One Minibinder on a Phosphopantetheinyl Transferase Domain: A Walk Through the Edits

Let us begin with a tryptophan. It sits on a helix of the target, the 4'-phosphopantetheinyl transferase N-terminal domain-containing protein from Pseudidiomarina, and it offers a broad aromatic face at one edge of the binding site. Enzymes of this family attach the phosphopantetheine arm to carrier proteins. Everything here, the structures and the binding outcomes alike, came out of a structure prediction model; nothing was measured.

The target sequence: MATTVSEDSLQAQVYAAYSLAATSQLKAEFNLVTEQQQVEGFAPQRQQQFLAGRALLRWLCCQQLQVAPEQVEIVRQANGAPQLTVAGQHYSCSISHKDQAILVAIAAEGALGLDIEKIQLRKRQAQLIAQFADGFMHGIQPDDLAGFYQRWTLAEAVTKAEQGKLLATLHRQHSAYVAKSHHIVVAEWLMCVYHSLGWPVTFDALANE

The starting minibinder: MKRIRDQYTDPAFNRLLLVGYVKLKRFFKKNGMSEEEQKKITKEFEDAFNKFFKEFMKIIEEKKK

Predicted complex (target, then binder):
């Protein structure tokens, strides 16, 4: 049974999707044969992450753009970043993964960057907070692990969107980026989407079955 | 595959949930909790938070009307 989809599905909207068990949920119909060839030589875990990321991104395109999987072309650029073309038209995209979890996003335009992290206790958070206290960690208290992760994931997302260097981003002020970003927390995972045009973001979970 | 639209995007609730997870992890480490105990307690925390969030969102949605 088809779900009603708005006529302006990608107009000024970022669509994100995630799976916290994506490497065990790989569906062959959303991977192309050429993608399986691209992972030759990767370690098995890296192969699974690569294939699952493309599969989730392709699934998202099919859902939002009403196209068949073979109409979704995902080309690996020299820097490793995906370039997305759907039925001959360019779209912004990004893929982030951590262990078995994957986050992807698409938009009609604008630079996209994503980060996904599992919350873990850290011995050196106070040192990192102090190191970047004049920049991205401004105002974060030494024992504030939650704030640390919020700032860190934003810095990673911004860095990817701008194709920059993380250390350079961390020396900037986070306030310049916060209005163009969104976070979501699911089952100890923190996800961040940054979009250079600041469009709103929807997050969809991919469930088993 | 199945699509579920997530509703946890409010920054204040995200931070509350993150702080909760951090406090639980610190408690587990300090007390040497087993992985099974950690999973059980974390699940109970998640269920309670989701119930609280749903009730809170009902109040907010009614206030907008």
């Amino acid at each position: 049974m088809a779900t009603t989809v708005s006529e302006d599905s990608l107009q000024a909207q970022v669509y994100a999707a995630y799976s916290l068990a994506a490497t065990s949920q790989l569906k062959a119909e959303f991977n192309l044969v050429t993608e399986q060839q691209q992972v030759e030589g990767f370690a098995p875990q890296r192969q699974q992450q690569f294939l699952a990321g493309r599969a989730l991104l392709r699934w998202l395109c099919c859902q939002q753009l009403q196209v068949a999987p073979e109409q979704v072309e995902i080309v690996r650029q020299a820097n490793g970043a995906p370039q997305l073309t759907v039925a001959g038209q360019h779209y912004s995209c990004s893929i982030s993964h951590k262990d078995q979890a994957i986050l992807v996003a698409i938009a009609a335009e604008g630079a996209l960057g994503l980060d996904i992290e599992k919350i873990q206790l850290r011995k050196r958070q106070a040192q990192l907070i102090a190191q970047f206290a004049d920049g991205f960690m401004h105002g974060i208290q030494p024992d504030d692990l939650a704030g640390f992760y919020q700032r860190w994931t934003l810095a990673e997302a911004v860095t990817k969107a701008e194709q920059g260097k993380l250390l350079a981003t961390l020396h900037r002020q986070h306030s310049a980026y916060v209005a163009k970003s969104h976070h979501i927390v699911v089952a100890e995972w923190l996800m961040c989407v940054y979009h250079s045009l600041g469009w709103p973001v929807t997050f969809d979970a991919l469930a088993n079955e | 595959m199945k699509r579920i639209r997530d509703q946890y995007t409010d920054p204040a609730f995200n931070r509350l949930l993150l702080v909760g997870y951090v406090k639980l992890k610190r408690f587990f480490k300090k007390n040497g909790m087993s992985e099974e105990e950690q999973k059980k307690i974390t699940k109970e925390f998640e269920d309670a938070f989701n119930k609280f969030f749903k009730e809170f969102m009902k109040i907010i949605e009614e206030k907008k009307k």

The tryptophan is Trp59 of the target, and the binder's Met1 and Arg3 lay against it. From there the binder's first strand ran beside a target strand, with the backbones of Lys2 and Ile4 hydrogen-bonded to those of the target's Ala207 and Ala205. Arg3 and Arg5 formed salt bridges with the target's Asp204. A loop followed, where the binder's Asp6 hydrogen-bonded to the target's Tyr18. Then came helix 1, which crossed a largely nonpolar patch including Ile119, Leu145, Ala146 and Val185 of the target, with acidic Asp144 and Glu188 nearby. Each variant below was compared with the incumbent, the best design up to that point. Try to guess each result before you hear it.

Variant 1. The edit was E46L, on the binder's helix 2. Glu46 sat at the margin of the interface, only just reaching the target's Ala187. Predicted affinity decreased sharply, and the starting design remained the incumbent. Leu46 did settle against Ala187, but the binder's Tyr21 lost its contact with the target's Val185. That loss may have contributed, though it hardly seems enough to explain so large a drop.

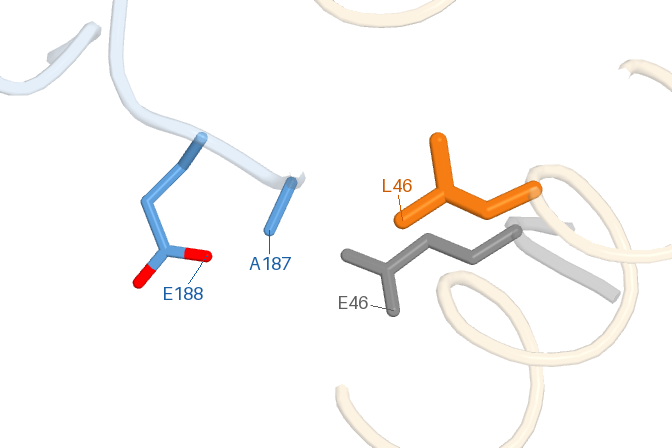
Close-up of E46L, with the old side chain in gray, the new one in orange, and the target's Ala187 and Glu188 in blue. These views use one predicted model apiece and draw its polar contacts as dashes; the text counts only contacts that most of the models share.

Variant 2. Next came D6V, in the loop between strand 1 and helix 1. Asp6 had made a hydrogen bond to the target's Tyr18. With valine there, the predicted effect was positive, and the edit was carried forward into a new incumbent. Val6 packed against Tyr18, Ile184 and Phe203 of the target, and its backbone paired with that of Phe203. Nearby, the binder's Asn14 moved its hydrogen bond from the backbone of the target's His183 to that of Val185. A likely reason is that a nonpolar side chain suits these nonpolar and aromatic neighbors better than a charged one.

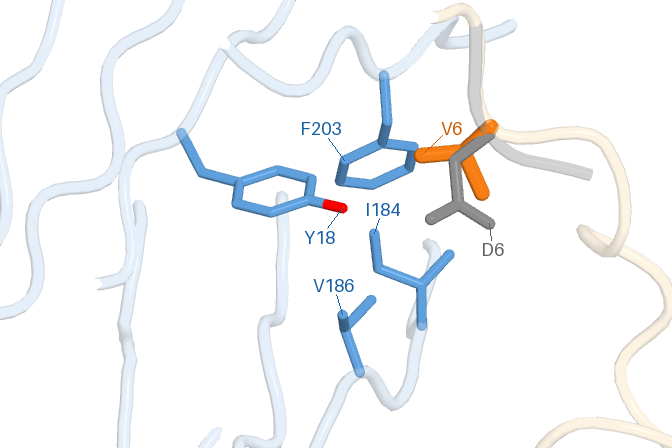
Close-up of D6V, with the target's Tyr18, Ile184, Val186 and Phe203.

Variant 3. V19A trimmed a side chain on helix 1. Val19 had only a marginal contact with the target's Ala146. Predicted affinity fell, so Val19 stayed. Ala19 kept the same marginal contact, while Asn14 returned to the backbone of the target's His183 and the binder's Arg15 came up against Ala146. The contacts at the edited position did not change, so they do not account for the loss.

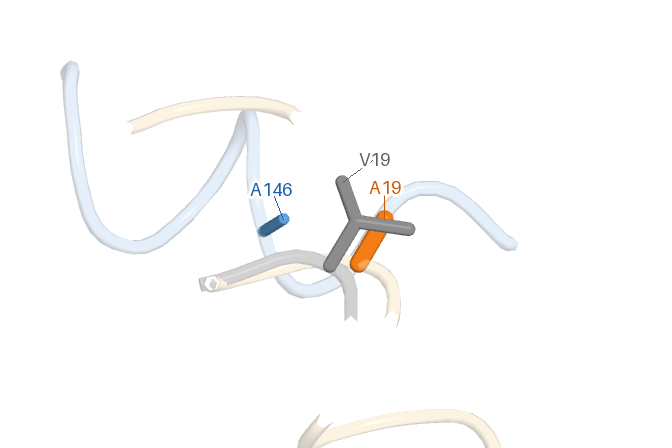
Close-up of V19A, with the target's Ala146.

Variant 4. Y21W exchanged one aromatic residue for another on helix 1. Tyr21 had been packed among Ile119, Val185, Ala187 and Glu188 of the target. Predicted affinity held about level, and the incumbent kept its tyrosine. Trp21 still touched Ile119, Ala187 and Glu188 and added a hydrogen bond to the backbone of Ala187, but it gave up Val185, and the binder's Lys25 lost its packing on Ile119. Both side chains are large and aromatic, which may be why the gains and losses roughly balanced.

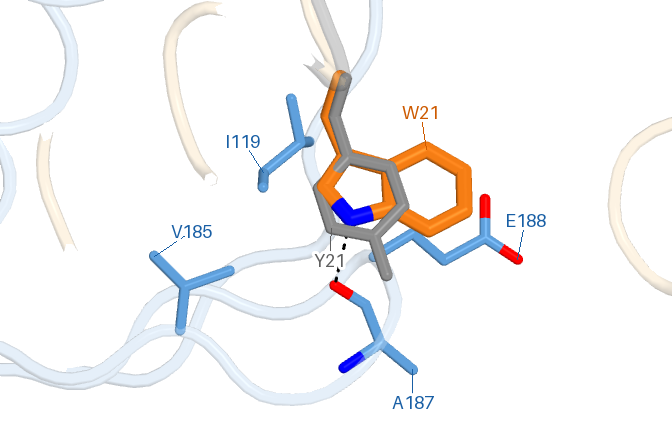
Close-up of Y21W, with the target's Ile119, Val185, Ala187 and Glu188.

Variant 5. L18H went into the middle of helix 1. Leu18 had been packed against Ile119, Ala146 and Gln150 of the target. The predicted effect was strongly negative, and the edit was dropped. The model could not place this variant on the target with any confidence, so there are no new contacts to describe. The probable cause is polarity, since histidine is a poor replacement for leucine beside Ile119 and Ala146.

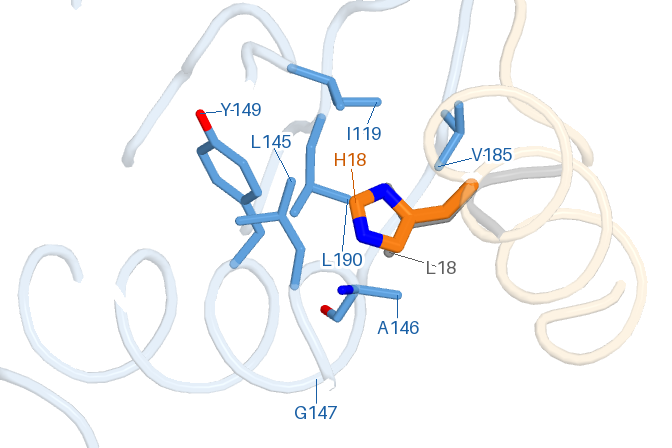
Close-up of L18H, the variant laid onto the earlier design's pose, with the target's Ile119, Leu145, Ala146, Gly147, Tyr149, Val185 and Leu190.

Variant 6. E46V returned to helix 2. In the incumbent, Glu46 lay close to the target's Glu188, a pairing of like charges that looks unfavorable on paper. Even so, predicted affinity decreased by a large margin, and Glu46 was kept. Val46 made only slight contact with Ala187. Meanwhile Lys25 lost both its packing on the target's Ile119 and its hydrogen bond to that residue's backbone. Those losses may be part of the cost, but why an edit at position 46 should bring them about is not clear from the contacts.

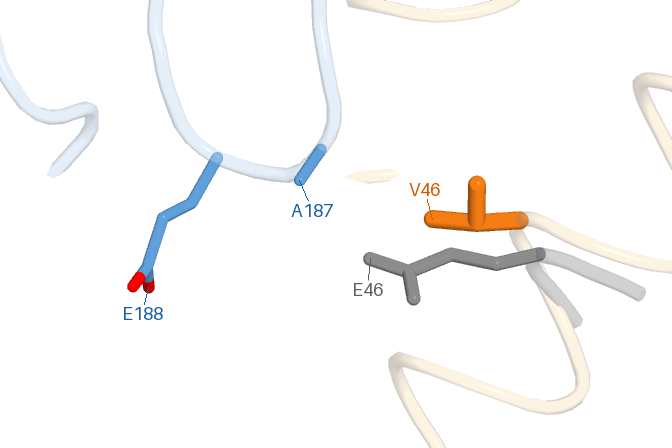
Close-up of E46V, with the target's Ala187 and Glu188.

Variant 7. K25R kept the positive charge on helix 1. Lys25 had formed a salt bridge with the target's Glu188, hydrogen-bonded to the backbone of Ile119, and packed along Ile119, Gln120 and Leu121. For all the similarity of the two residues, predicted affinity fell steeply, and the lysine remained. Arg25 held on to the salt bridge and to Leu121 but lost Ile119 and Gln120. The larger arginine head group perhaps fits less well here, and keeping the charge alone was not enough.

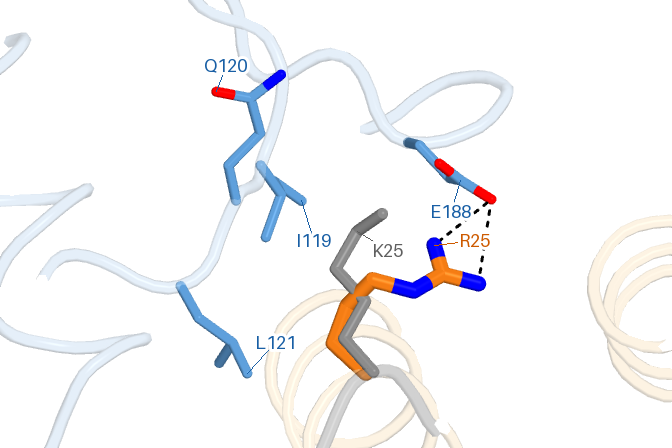
Close-up of K25R, with the target's Ile119, Gln120, Leu121 and Glu188.

Variant 8. E46D kept the charge on helix 2 but shortened the side chain. Glu46 was still the residue sitting near the target's Glu188. The predicted effect was negative, and the incumbent was unchanged. Asp46 packed on Ala187, and Tyr21 even gained a hydrogen bond to that residue's backbone. By contacts alone this variant looks no poorer, so the result is left unexplained.

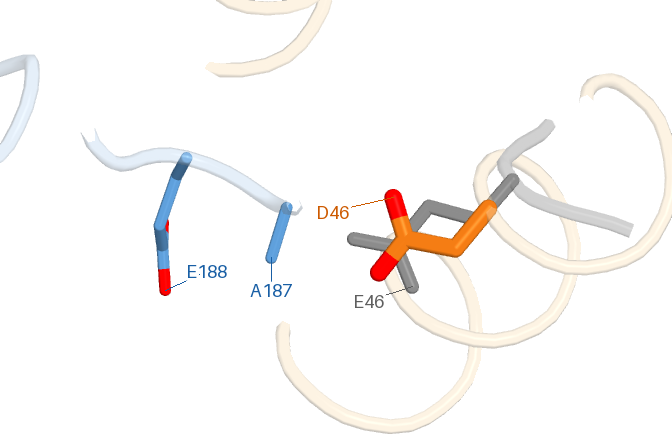
Close-up of E46D, with the target's Ala187 and Glu188.

Variant 9. R5V changed strand 1. Arg5 had formed a salt bridge with the target's Asp204 and packed on Asp204 and Thr202. Predicted affinity barely moved, and Arg5 stayed in the incumbent. Val5 turned up against Tyr18 and Val186 of the target instead, joined there by the binder's Gln7. In exchange, Met1 lost Leu26 and Leu206, and Lys2 lost its backbone pairing with Ala207. The new nonpolar contacts may have offset the missing salt bridge.

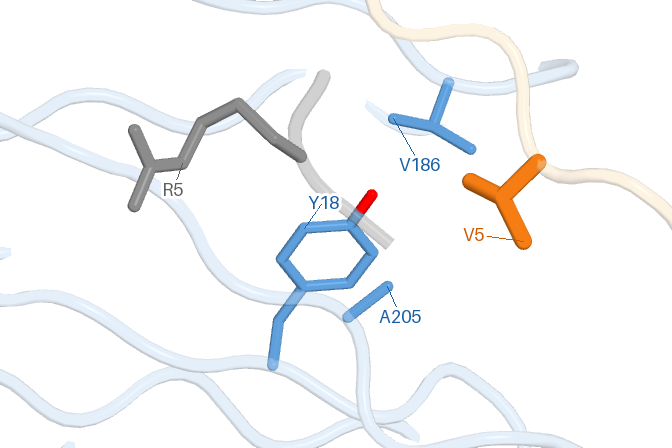
Close-up of R5V, the old binder laid onto the new pose, with the target's Tyr18, Val186 and Ala205.

Variant 10. L18V was a gentler edit at the position tested with histidine. Leu18 was still packed against Ile119, Ala146 and Gln150 of the target. Predicted affinity decreased, and leucine was retained. Val18 touched Ile119, Ala146 and Val185 but no longer reached Gln150. Arg15 lost its hydrogen bond to Gln150, and the binder's Val22 lost Ala146. Valine is nonpolar but smaller, so it probably fills this spot less completely.

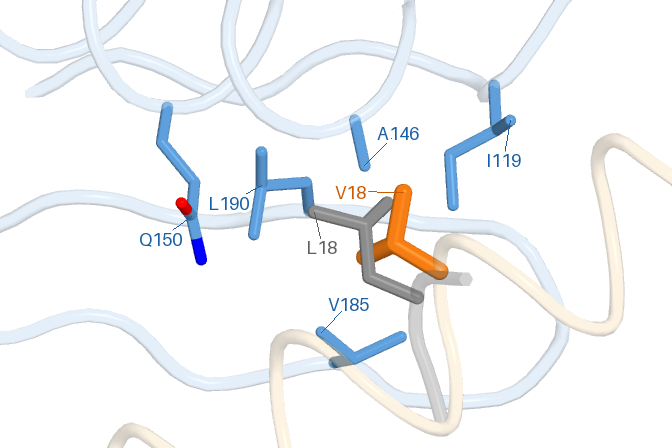
Close-up of L18V, with the target's Ile119, Ala146, Gln150, Val185 and Leu190.

Variant 11. V22A made another helix 1 side chain smaller. Val22 had rested on Leu145 and Ala146 of the target. The predicted effect was close to neutral, and valine stayed. Ala22 kept both neighbors, and Leu18 gained contacts with Val185 and Leu190. Alanine, also nonpolar, seems to be enough at this spot.

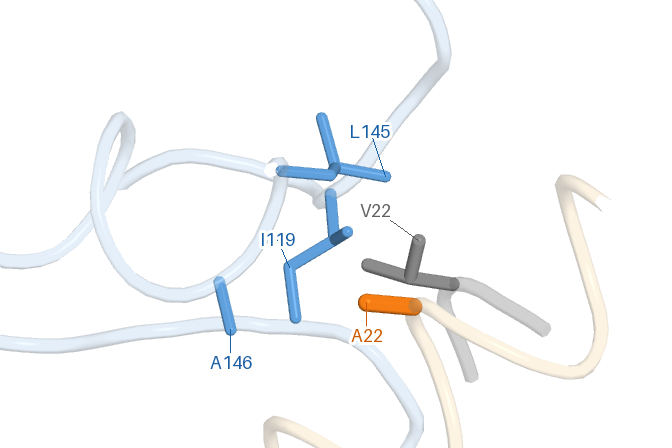
Close-up of V22A, with the target's Ile119, Leu145 and Ala146.

Variant 12. L17V came next, also on helix 1. Leu17 had packed on the target's Val185. There was no real shift in predicted affinity, and the edit was not adopted. Val17 kept the contact with Val185. Farther off, Gln7 gained a hydrogen bond to the target's Tyr18, while Met1 lost Leu26 and Leu206 and Lys2 lost its pairing with Ala207. Either nonpolar side chain appears to serve against Val185.

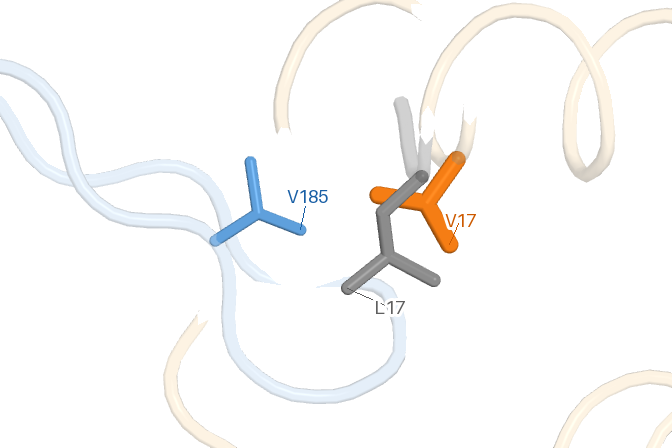
Close-up of L17V, with the target's Val185.

Variant 13. Y8L fell in the loop before helix 1. Tyr8 had only grazed Ile184 and Val185 of the target. Predicted affinity rose, and the new incumbent carried Leu8 together with Val6. Yet Leu8 touched even less, with just a faint contact to Ile184. The contacts offer no explanation for the gain.

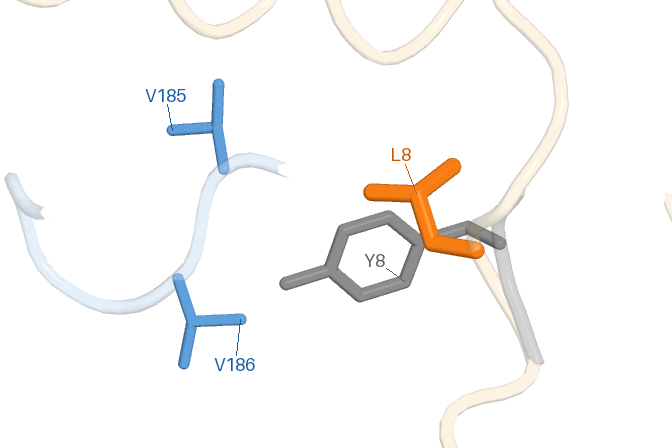
Close-up of Y8L, with the target's Val185 and Val186.

Variant 14. F52T lay on helix 2, where Phe52 had no lasting contact with the target. Predicted affinity was essentially unchanged, and phenylalanine stayed. Thr52 found no lasting contact either, though Arg15 moved against the target's Ala146. A position this far from the target may simply have little direct say in binding.

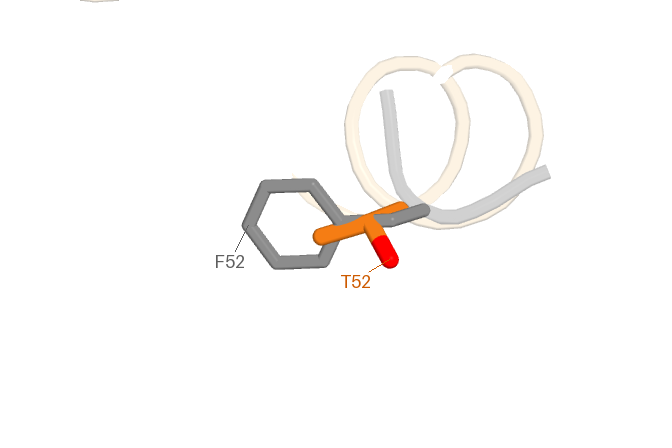
Close-up of F52T, with no target residue close enough to be drawn.

Variant 15. L17H revisited the residue facing the target's Val185, where Leu17 had been packed. This time the predicted effect was heavily negative, and leucine remained. His17 still touched Val185, so the contact itself survived. What changed was its character: a polar ring against a nonpolar side chain, which is the likeliest reason for the drop.

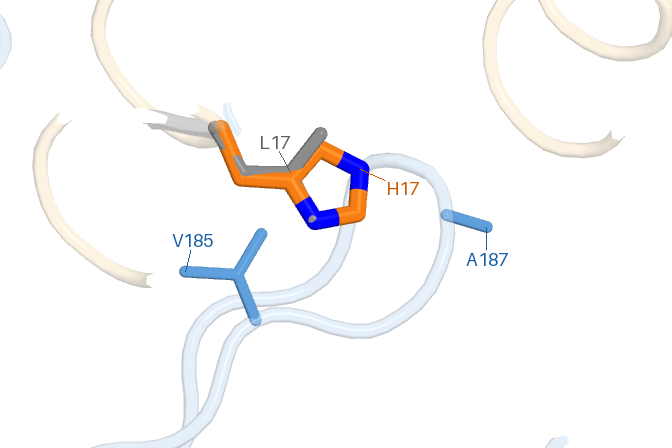
Close-up of L17H, with the target's Val185 and Ala187.

Variant 16. R15F removed a charge from helix 1. Arg15 had formed a salt bridge with the target's Asp144 and a hydrogen bond to Gln150. Predicted affinity stayed much where it was, and the incumbent kept Arg15. Phe15 packed on Ala146 and Gln150, while Leu18 lost its own contact with Gln150. Aromatic packing may have made up for the lost polar contacts.

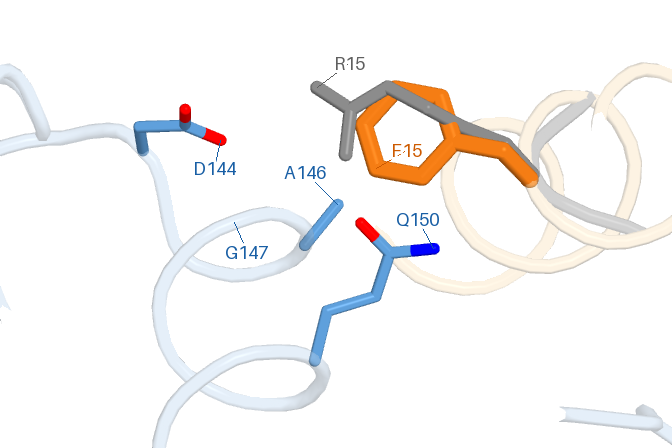
Close-up of R15F, with the target's Asp144, Ala146, Gly147 and Gln150.

Variant 17. G20A was a small edit on helix 1, at a glycine with no lasting contact with the target. It left predicted affinity nearly the same, and Gly20 stayed. Ala20 made no lasting contact either. Leu18 picked up Leu190, and Val6 lost Ile184. Adding so small a side chain away from the target might be expected to matter little.

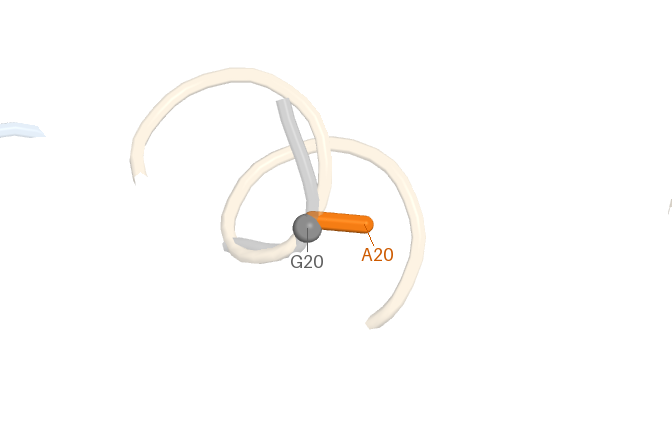
Close-up of G20A, with no target residue close enough to be drawn.

Variant 18. R15Y put a different aromatic residue in place of Arg15, which was still bound to the target's Asp144 and Gln150. Predicted affinity again showed no clear change, and arginine was kept. Tyr15 packed on Ala146 and Gln150, much as phenylalanine had, while Val6 lost Ile184. Here too, packing may have compensated for the lost charge pairing.

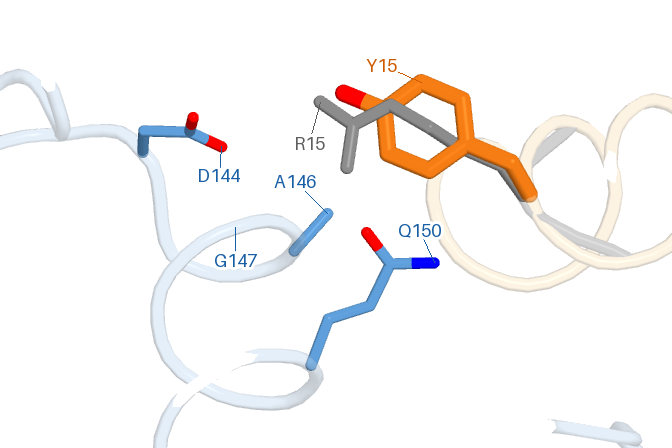
Close-up of R15Y, with the target's Asp144, Ala146, Gly147 and Gln150.

The best design overall was therefore the incumbent from variant 13, the starting binder with D6V/Y8L. Its predicted affinity was far higher than the starting design's.

The final minibinder: MKRIRVQLTDPAFNRLLLVGYVKLKRFFKKNGMSEEEQKKITKEFEDAFNKFFKEFMKIIEEKKK

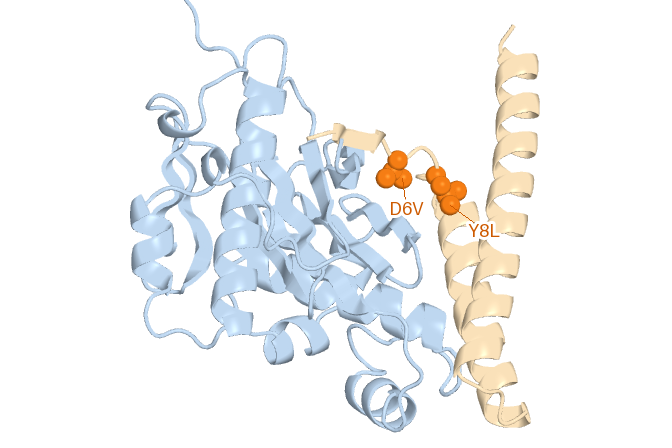
The whole final complex, with the target in pale blue, the binder in pale orange, and the side chains that differ from the start as orange spheres.

So what does this target want from a binder? The predictions favor a nonpolar center on helix 1. Position 18 called for leucine: valine was weaker and histidine much worse. Position 17 accepted leucine or valine against the target's Val185 but not histidine, and position 22 accepted valine or alanine. Position 21 worked with either tyrosine or tryptophan.

Around that center, charge mattered unevenly. Position 25 favored lysine specifically, beside the target's Glu188 and Ile119, and arginine was no substitute. Positions 5 and 15 were more forgiving, since nonpolar or aromatic packing stood in for their salt bridges at little predicted cost. Arg3, set between Trp59 and Asp204 of the target, was never edited, so its importance is only suggested by its contacts.

In the loop, the predictions favored valine over aspartate at position 6, among the target's Tyr18, Ile184 and Phe203. They also favored leucine over tyrosine at position 8, for reasons the contacts do not reveal. Glutamate at position 46 is best left alone, as leucine, valine and aspartate all lowered predicted affinity, and valine at 19 is better not cut to alanine. Above all, the predictions advise against placing a polar histidine in the nonpolar center of helix 1, and against assuming that a matching charge makes two side chains interchangeable.